The nanobody covered a largely helical patch on its target, the UPF0102 protein SAMN05216586_10440 from Pseudomonadaceae. Greasy leucines lay there beside polar glutamine and histidine side chains, with strand and loop residues completing the surface. All structures and binding changes here were computed, not measured in the lab.

The target sequence: MPHPTSRQQLGNLAERMAEQIMCNAGLSCLARNYRCRQGELDLVMRDGDTVVFVEVRYRQQSHWGSAAESVNRAKQHRLIHTAQHYLLNTPRLANQPCRFDVIAAEGDPSNPKSYHWIREAFTC

The starting nanobody: QLQLVESGGGLVQAGGSLRLSCTASGSADLMGWFRQGPGKEREFVAYISRDGRDIYYADSVKGRFTISRDNAKNTLYLQMNSLKSEDTAVYYCAAMPLDNKLKLVWGKGTRVTVSS

Modelled complex:
Amino acid sequence: MPHPTSRQQLGNLAERMAEQIMCNAGLSCLARNYRCRQGELDLVMRDGDTVVFVEVRYRQQSHWGSAAESVNRAKQHRLIHTAQHYLLNTPRLANQPCRFDVIAAEGDPSNPKSYHWIREAFTC
Amino acid sequence: QLQLVESGGGLVQAGGSLRLSCTASGSADLMGWFRQGPGKEREFVAYISRDGRDIYYADSVKGRFTISRDNAKNTLYLQMNSLKSEDTAVYYCAAMPLDNKLKLVWGKGTRVTVSS
């Protein structure tokens, strides 16, 4: 059987690198790849009292070259739904401040300089 | 501000049934039920998405309780069948307002007592 594609391997690396970057900035990880039927959260992080829902995006720069592209409305709705699922199942966190961040990676995913952290990338 | 009012609690014999209602003052996205028994922490019972497609139950109530909602009336229901003494608790309605989907709002609760 073939091994997982290089796309899946690069995405997994980008998520691990994103987590490391955020941890080095003082955040801590609450969950990885949290799923419900309607979607997935790549990372759930804690920044003091704030719960941070993180979308990790990896692109090669063959796309028009921009470092960060907005998460489209359909994806935003799925992320919001999955965050609601997480908060309802983790009630101690449910009324803490929350935000959505994007970690965008372009080029070499093993290079920390390939990553751009966009805090509060969209609102509900 | 979204307000939640529970009703339908009371005293019921073991093996009996009870239907709880929760009326919201406005539109809600995710809605659910929690409960807090004597001397215990508040625990999850069930929740339901706005379109009714995502329904989840705690293992302790699965097969005995049914959650449902009527969006036209802004009302959430919990049908409780085959009640046991361990179901005795204050039952709380919880909701995430449609205009603030990551905020969890609580009702004041309705008491359910299951006697032998």

Numbering runs sequentially along each chain and follows no antibody scheme. Each design made one or more swaps in the incumbent, the best binder up to that point.

## Design 1: Position 96

The first swap was methionine 96 to asparagine. The binder's Met96 had rested against target Gln84. The predicted result was a large setback. The variant could not be placed reliably on the target, perhaps because a short, polar amide could not replace methionine's flexible, greasy reach.

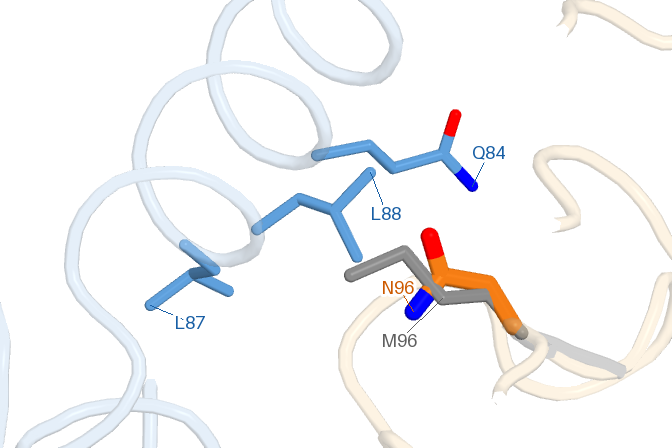
Methionine 96 (gray) to asparagine (orange), overlaid on the incumbent's pose, with target Gln84, Leu87 and Leu88 in blue. These views use one predicted model apiece and draw its polar contacts as dashes; the text follows the consensus of the predictions, so the two can differ.

## Design 2: Positions 54, 56 and 104

This design combined aspartate 54 to glutamate, tyrosine 56 to threonine and leucine 104 to valine. Asp54 had touched target Gln38 and His81, Tyr56 target His85, and Leu104 target Leu88, Ala94 and Asn95. Modelling suggested poorer binding. No dependable structure emerged, and although two side chains shrank, no single swap could be blamed.

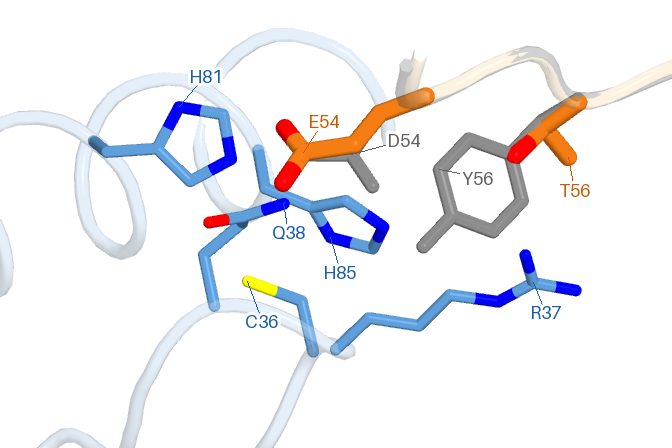
Aspartate 54 to glutamate and tyrosine 56 to threonine, overlaid on the incumbent's pose near target Gln38, His81 and His85.

## Design 3: Positions 54, 56 and 103

Next came aspartate 54 to threonine, tyrosine 56 to tryptophan and lysine 103 to glycine. Asp54 had hydrogen-bonded to target Gln38, Tyr56 had leaned on target His85, and Lys103 had grazed target Asn95. Predicted binding trailed far behind the incumbent's. With no trustworthy complex to inspect, the cause stayed open.

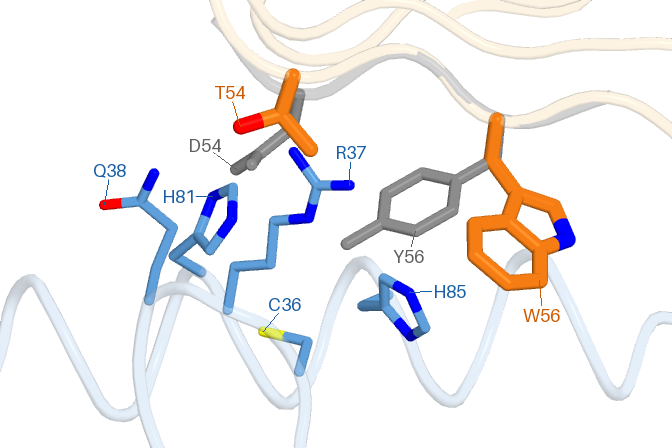
Tyrosine 56 to tryptophan and aspartate 54 to threonine, overlaid on the incumbent's pose near target Gln38 and His85.

## Design 4: Position 96

Methionine 96 to serine changed the side chain lying against target Gln84. With this swap, binding was expected to be poorer. The new contacts were uncertain, but serine was probably too short to supply the same packing.

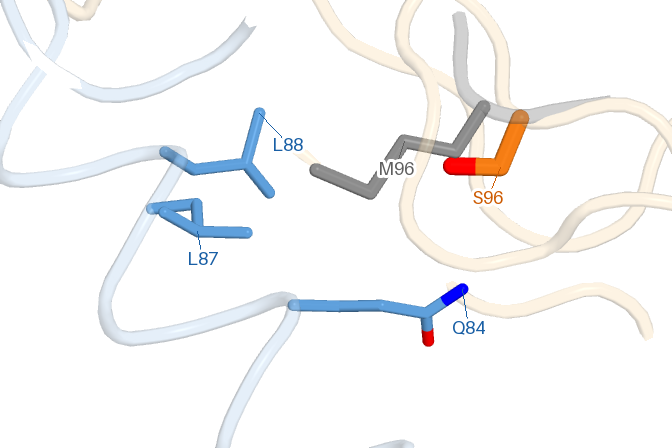
Methionine 96 to serine, beside target Gln84, Leu87 and Leu88.

## Design 5: Position 101

Lysine 101 to tyrosine altered a residue that touched target Ile80 and hydrogen-bonded through its backbone to target Gln84. The computed verdict was a major setback. No clear binding arrangement appeared, and one possibility was that the bulky ring crowded this backbone contact.

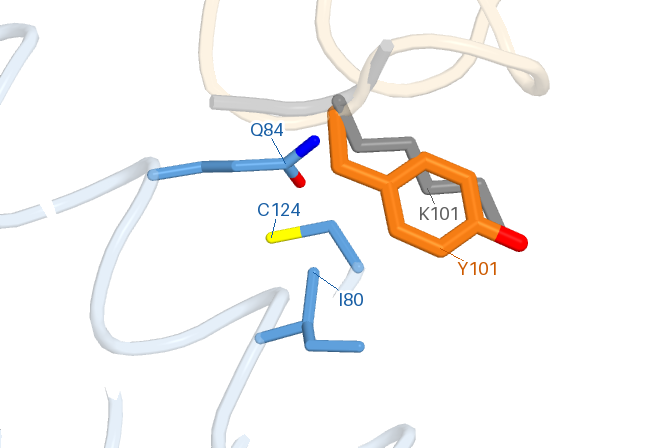
Lysine 101 to tyrosine, with target Ile80, Gln84 and Cys124.

## Design 6: Position 47

Tyrosine 47 to glutamate replaced a residue that hydrogen-bonded to target His85 and lay against both it and Leu88. The calculation pointed to weaker binding. Glutamate's placement was unresolved, but a charged group would plausibly cover a leucine less well than an aromatic ring.

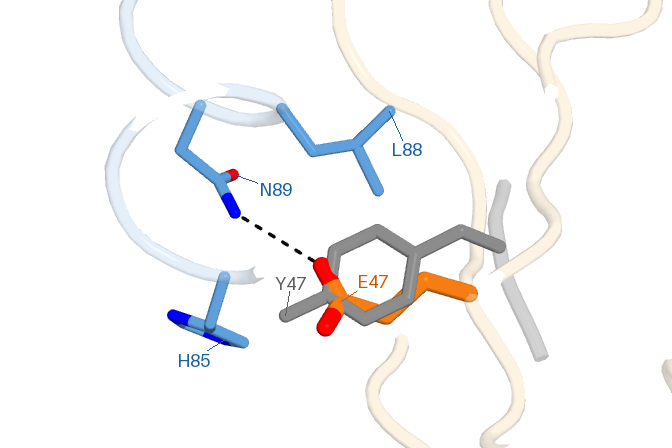
Tyrosine 47 to glutamate, near target His85, Leu88 and Asn89.

## Design 7: Positions 54, 100 and 101

Aspartate 54 to tyrosine came with asparagine 100 to glycine and lysine 101 to proline. Asp54 had met target Gln38 and His81, Asn100 had no regular partner, and Lys101 had met target Ile80 and Gln84. Modelled binding fell far short of the incumbent's. The complex was too uncertain to interpret, though glycine and proline can both reshape a loop.

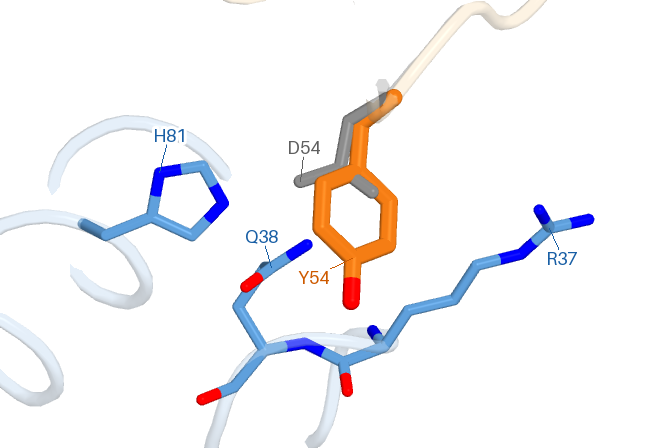
Aspartate 54 to tyrosine, overlaid on the incumbent's pose near target Arg37, Gln38 and His81.

## Design 8: Positions 30, 100 and 103

The swaps were leucine 30 to valine, asparagine 100 to glycine and lysine 103 to arginine. Leu30 had nestled against target Gln84 and Leu88, while the others made little contact. Binding was predicted to be much poorer. No reliable fit was found. Gly100, shared with the previous design, may have loosened the binder's loop, but it was never tested alone.

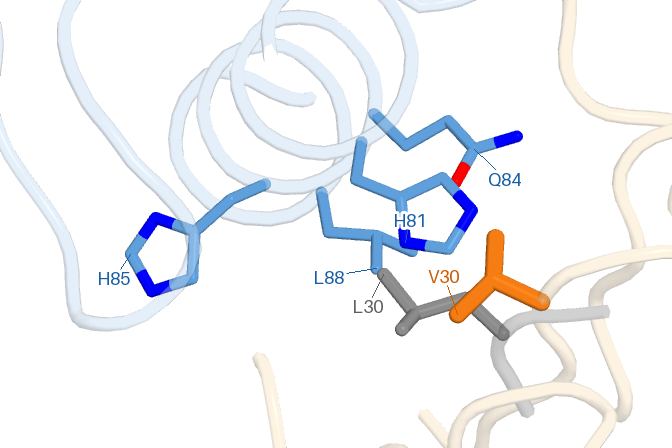
Leucine 30 to valine, among target His81, Gln84, His85 and Leu88.

## Design 9: Position 29

Aspartate 29 to leucine changed a hydrogen-bonding partner of target Gln84. The prediction was a severe setback. The binder's position was left unclear, but leucine's side chain cannot form hydrogen bonds, which may have contributed.

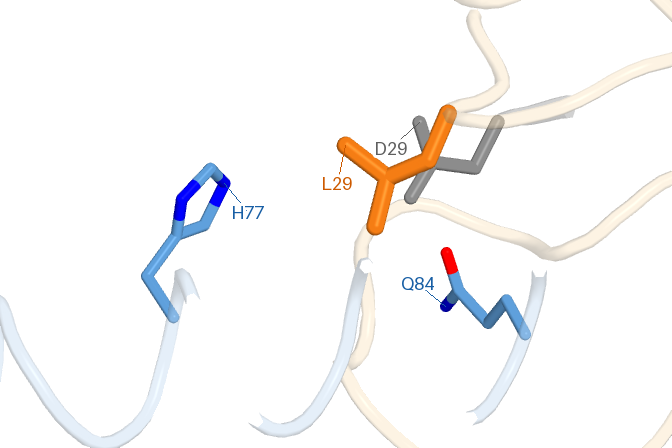
Aspartate 29 to leucine, with target His77 and Gln84.

## Design 10: Position 96

Methionine 96 to histidine put a ring where a flexible chain had met target Gln84. Modelling indicated poorer binding. It gave no convincing complex, but together with asparagine and serine, histidine suggested that polar side chains suited this spot badly.

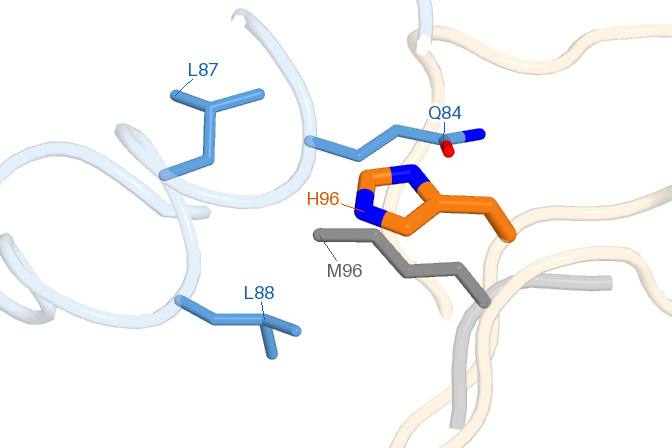
Methionine 96 to histidine, beside target Gln84, Leu87 and Leu88.

## Design 11: Position 101

Lysine 101 to alanine shortened the side chain next to target Ile80. Computed binding lagged behind the incumbent's. The contacts could not be established, though a lone methyl group may have offered that isoleucine too little surface.

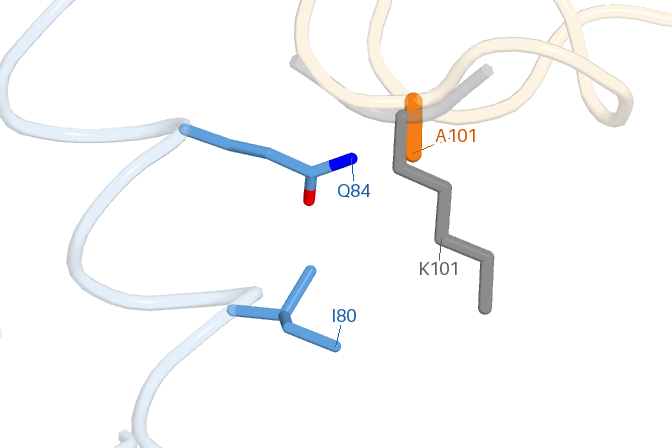
Lysine 101 to alanine, near target Ile80 and Gln84.

## Design 12: Position 29

Aspartate 29 to asparagine kept the shape of the side chain bonded to target Gln84 while removing its charge. With this swap, far weaker binding was expected. No credible structure explained why, and hydrogen-bonding ability alone was apparently not enough. The starting nanobody remained the incumbent.

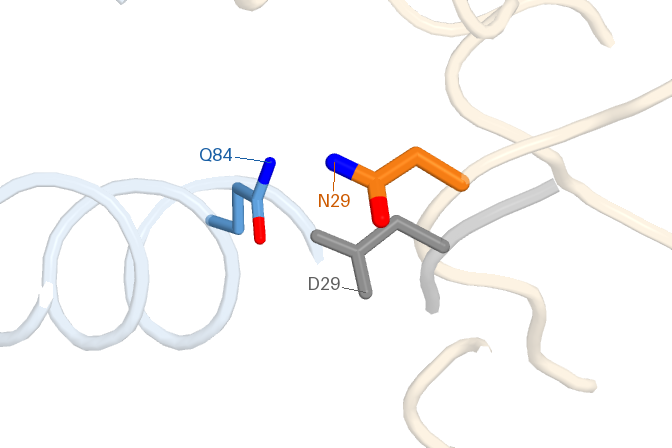
Aspartate 29 to asparagine, beside target Gln84.

## Design 13: Position 30

Leucine 30 to isoleucine moved the branch point of a side chain touching target Gln84 and Leu88. The predicted result was an improvement, making this the new incumbent. Ile30 kept both partners, and the binder's Met96 now reached target Leu87 too. The altered shape may have let neighbouring hydrophobic groups settle closer to the helix.

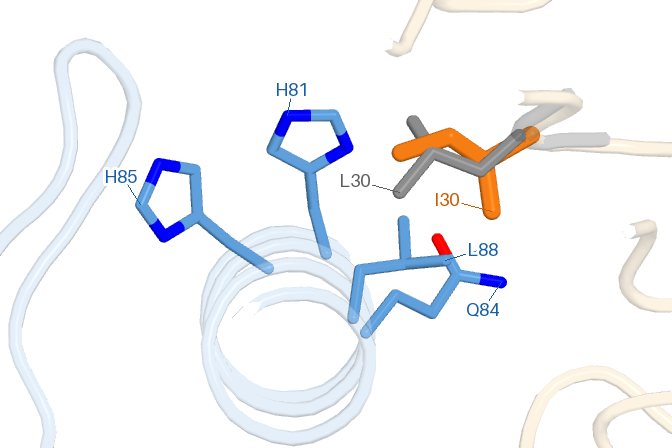
Leucine 30 to isoleucine, among target His81, Gln84, His85 and Leu88.

## Design 14: Position 56

The next swap was tyrosine 56 to leucine. In the new incumbent, Tyr56 lay against target Arg37 and His85 and hydrogen-bonded to that arginine's backbone. The calculation suggested weaker binding. Leu56 made no lasting contact, and the binder's Phe34 lost touch with target Pro91. Leucine probably lacked the reach, as well as the hydroxyl, to bridge the target's loop and helix.

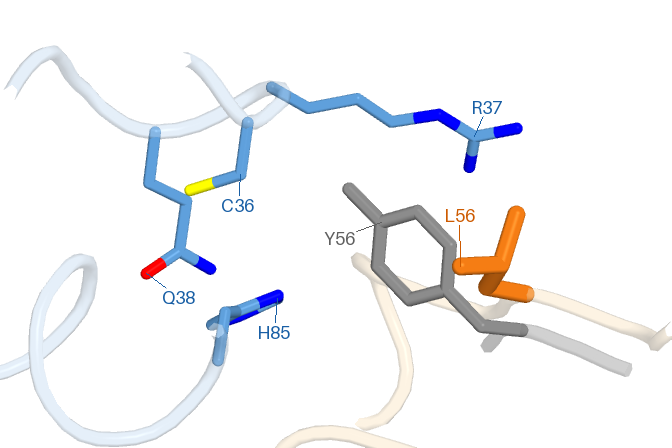
Tyrosine 56 to leucine, with target Cys36, Arg37, Gln38 and His85.

## Design 15: Position 54

Aspartate 54 to tyrosine was now made alone. Asp54 had been touching and hydrogen-bonding to target Gln38. Predicted binding surpassed the incumbent's, so Tyr54 was carried forward with Ile30. The ring lay against target Gln38 and His81, while the binder's Met96 gained contact with target Leu88. Broader packing seemed to outweigh the lost hydrogen bond.

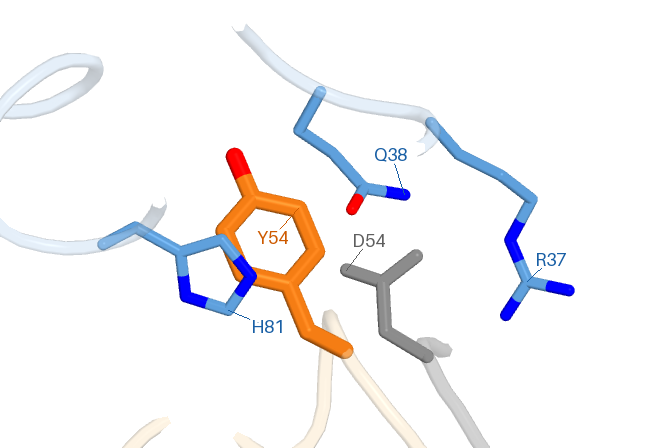
Aspartate 54 to tyrosine, near target Arg37, Gln38 and His81.

## Design 16: Position 104

Leucine 104 to arginine changed the side chain resting on target Leu88 and Ala94. Binding was expected to be poorer. Arg104 still touched target Ala94 and hydrogen-bonded to the backbone of target Leu87 and Pro91, but it left Leu88. The binder's Tyr56 also lost its bond to target Arg37. The new polar contacts apparently did not repay those losses.

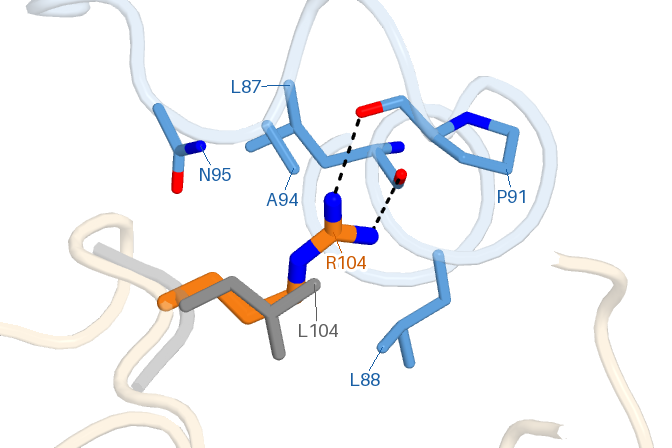
Leucine 104 to arginine, with target Leu87, Leu88, Pro91 and Ala94.

## Design 17: Positions 29, 30 and 54

This design joined aspartate 29 to asparagine, isoleucine 30 to valine and tyrosine 54 to asparagine. Asp29 had bonded to target Gln84, Ile30 had touched target Gln84 and Leu88, and Tyr54 target Gln38 and His81. Modelled binding trailed the incumbent's by a wide margin. No firm placement emerged. Asn29 was a suspect, having fared badly alone, but the other swaps could have contributed.

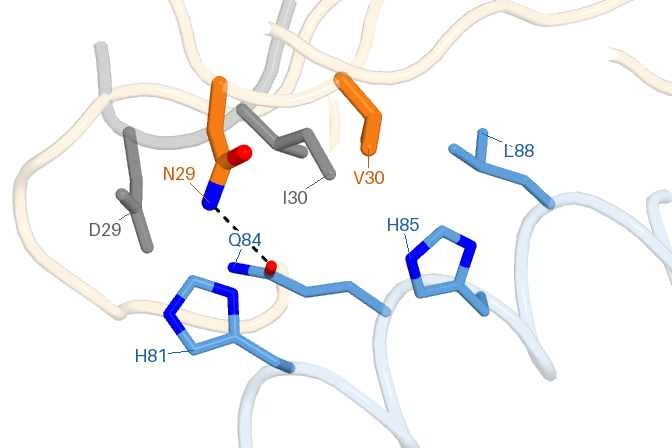
Isoleucine 30 to valine and aspartate 29 to asparagine, near target Gln84 and Leu88.

## Design 18: Positions 29, 30 and 101

Aspartate 29 to serine came with isoleucine 30 to valine and lysine 101 to proline. All three old residues had contacted target Gln84, with Ile30 also on target Leu88 and Lys101 on target Ile80 and Cys124. Modelling suggested better binding, and the swaps were kept.

The new residues preserved those contacts, including the hydrogen bonds to target Gln84. Elsewhere in the binder, Tyr47 gained a hydrogen bond to target Gln38, and Tyr54 traded target His81 for Arg37. Proline may have steadied its loop, but no swap could be credited individually.

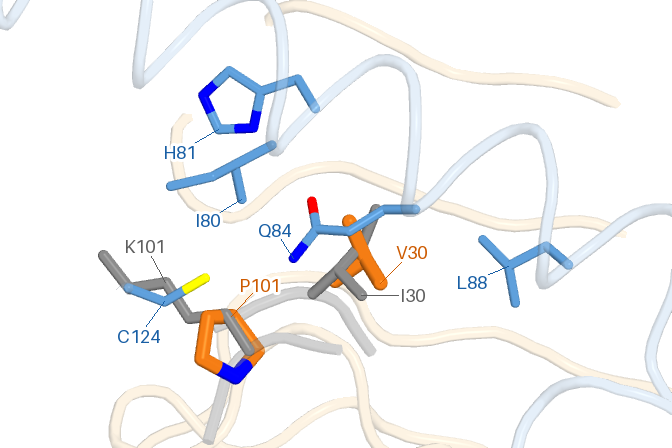
Lysine 101 to proline and isoleucine 30 to valine, with target Ile80, Gln84, Leu88 and Cys124.

## What the target wants

Design 18 was the best overall, with a confidently modelled interface and far better predicted binding than the start. It differed from the start in carrying Ser29, Val30, Tyr54 and Pro101.

Its sequence: QLQLVESGGGLVQAGGSLRLSCTASGSASVMGWFRQGPGKEREFVAYISRDGRYIYYADSVKGRFTISRDNAKNTLYLQMNSLKSEDTAVYYCAAMPLDNPLKLVWGKGTRVTVSS

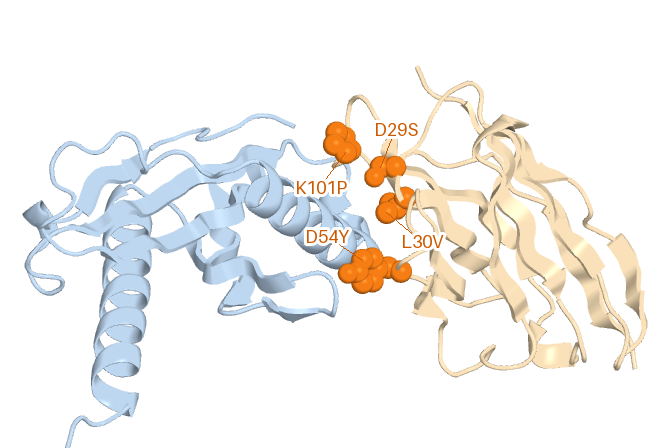
The final complex, with the target pale blue, the binder pale orange and side chains that differ from the start as orange spheres.

The predictions favored hydrophobic cover around target Leu87 and Leu88. On the binder, that meant methionine at 96, leucine at 104 and a branched side chain at 30, where isoleucine helped alone and valine appeared only in combinations. The binder's Phe34 and Leu102 also covered this patch, with Leu102 reaching target Phe53, Cys98 and Phe100, though neither was varied.

Toward target Gln38 and His85, the predictions favored tyrosines at binder positions 47, 54 and 56, offering broad rings and, at 47 and 56, hydrogen bonds. Target Gln84 took hydrogen bonds from aspartate or serine at binder position 29, and from the backbone of lysine or proline at 101.

The binder swaps to avoid, by these predictions, were leucine or asparagine at 29, glutamate at 47, leucine at 56, polar replacements at 96, tyrosine or alanine at 101, and arginine at 104. Combinations called for more caution in assigning blame, since Val30, Tyr54 and Pro101 each appeared in a much poorer design as well as in the best one.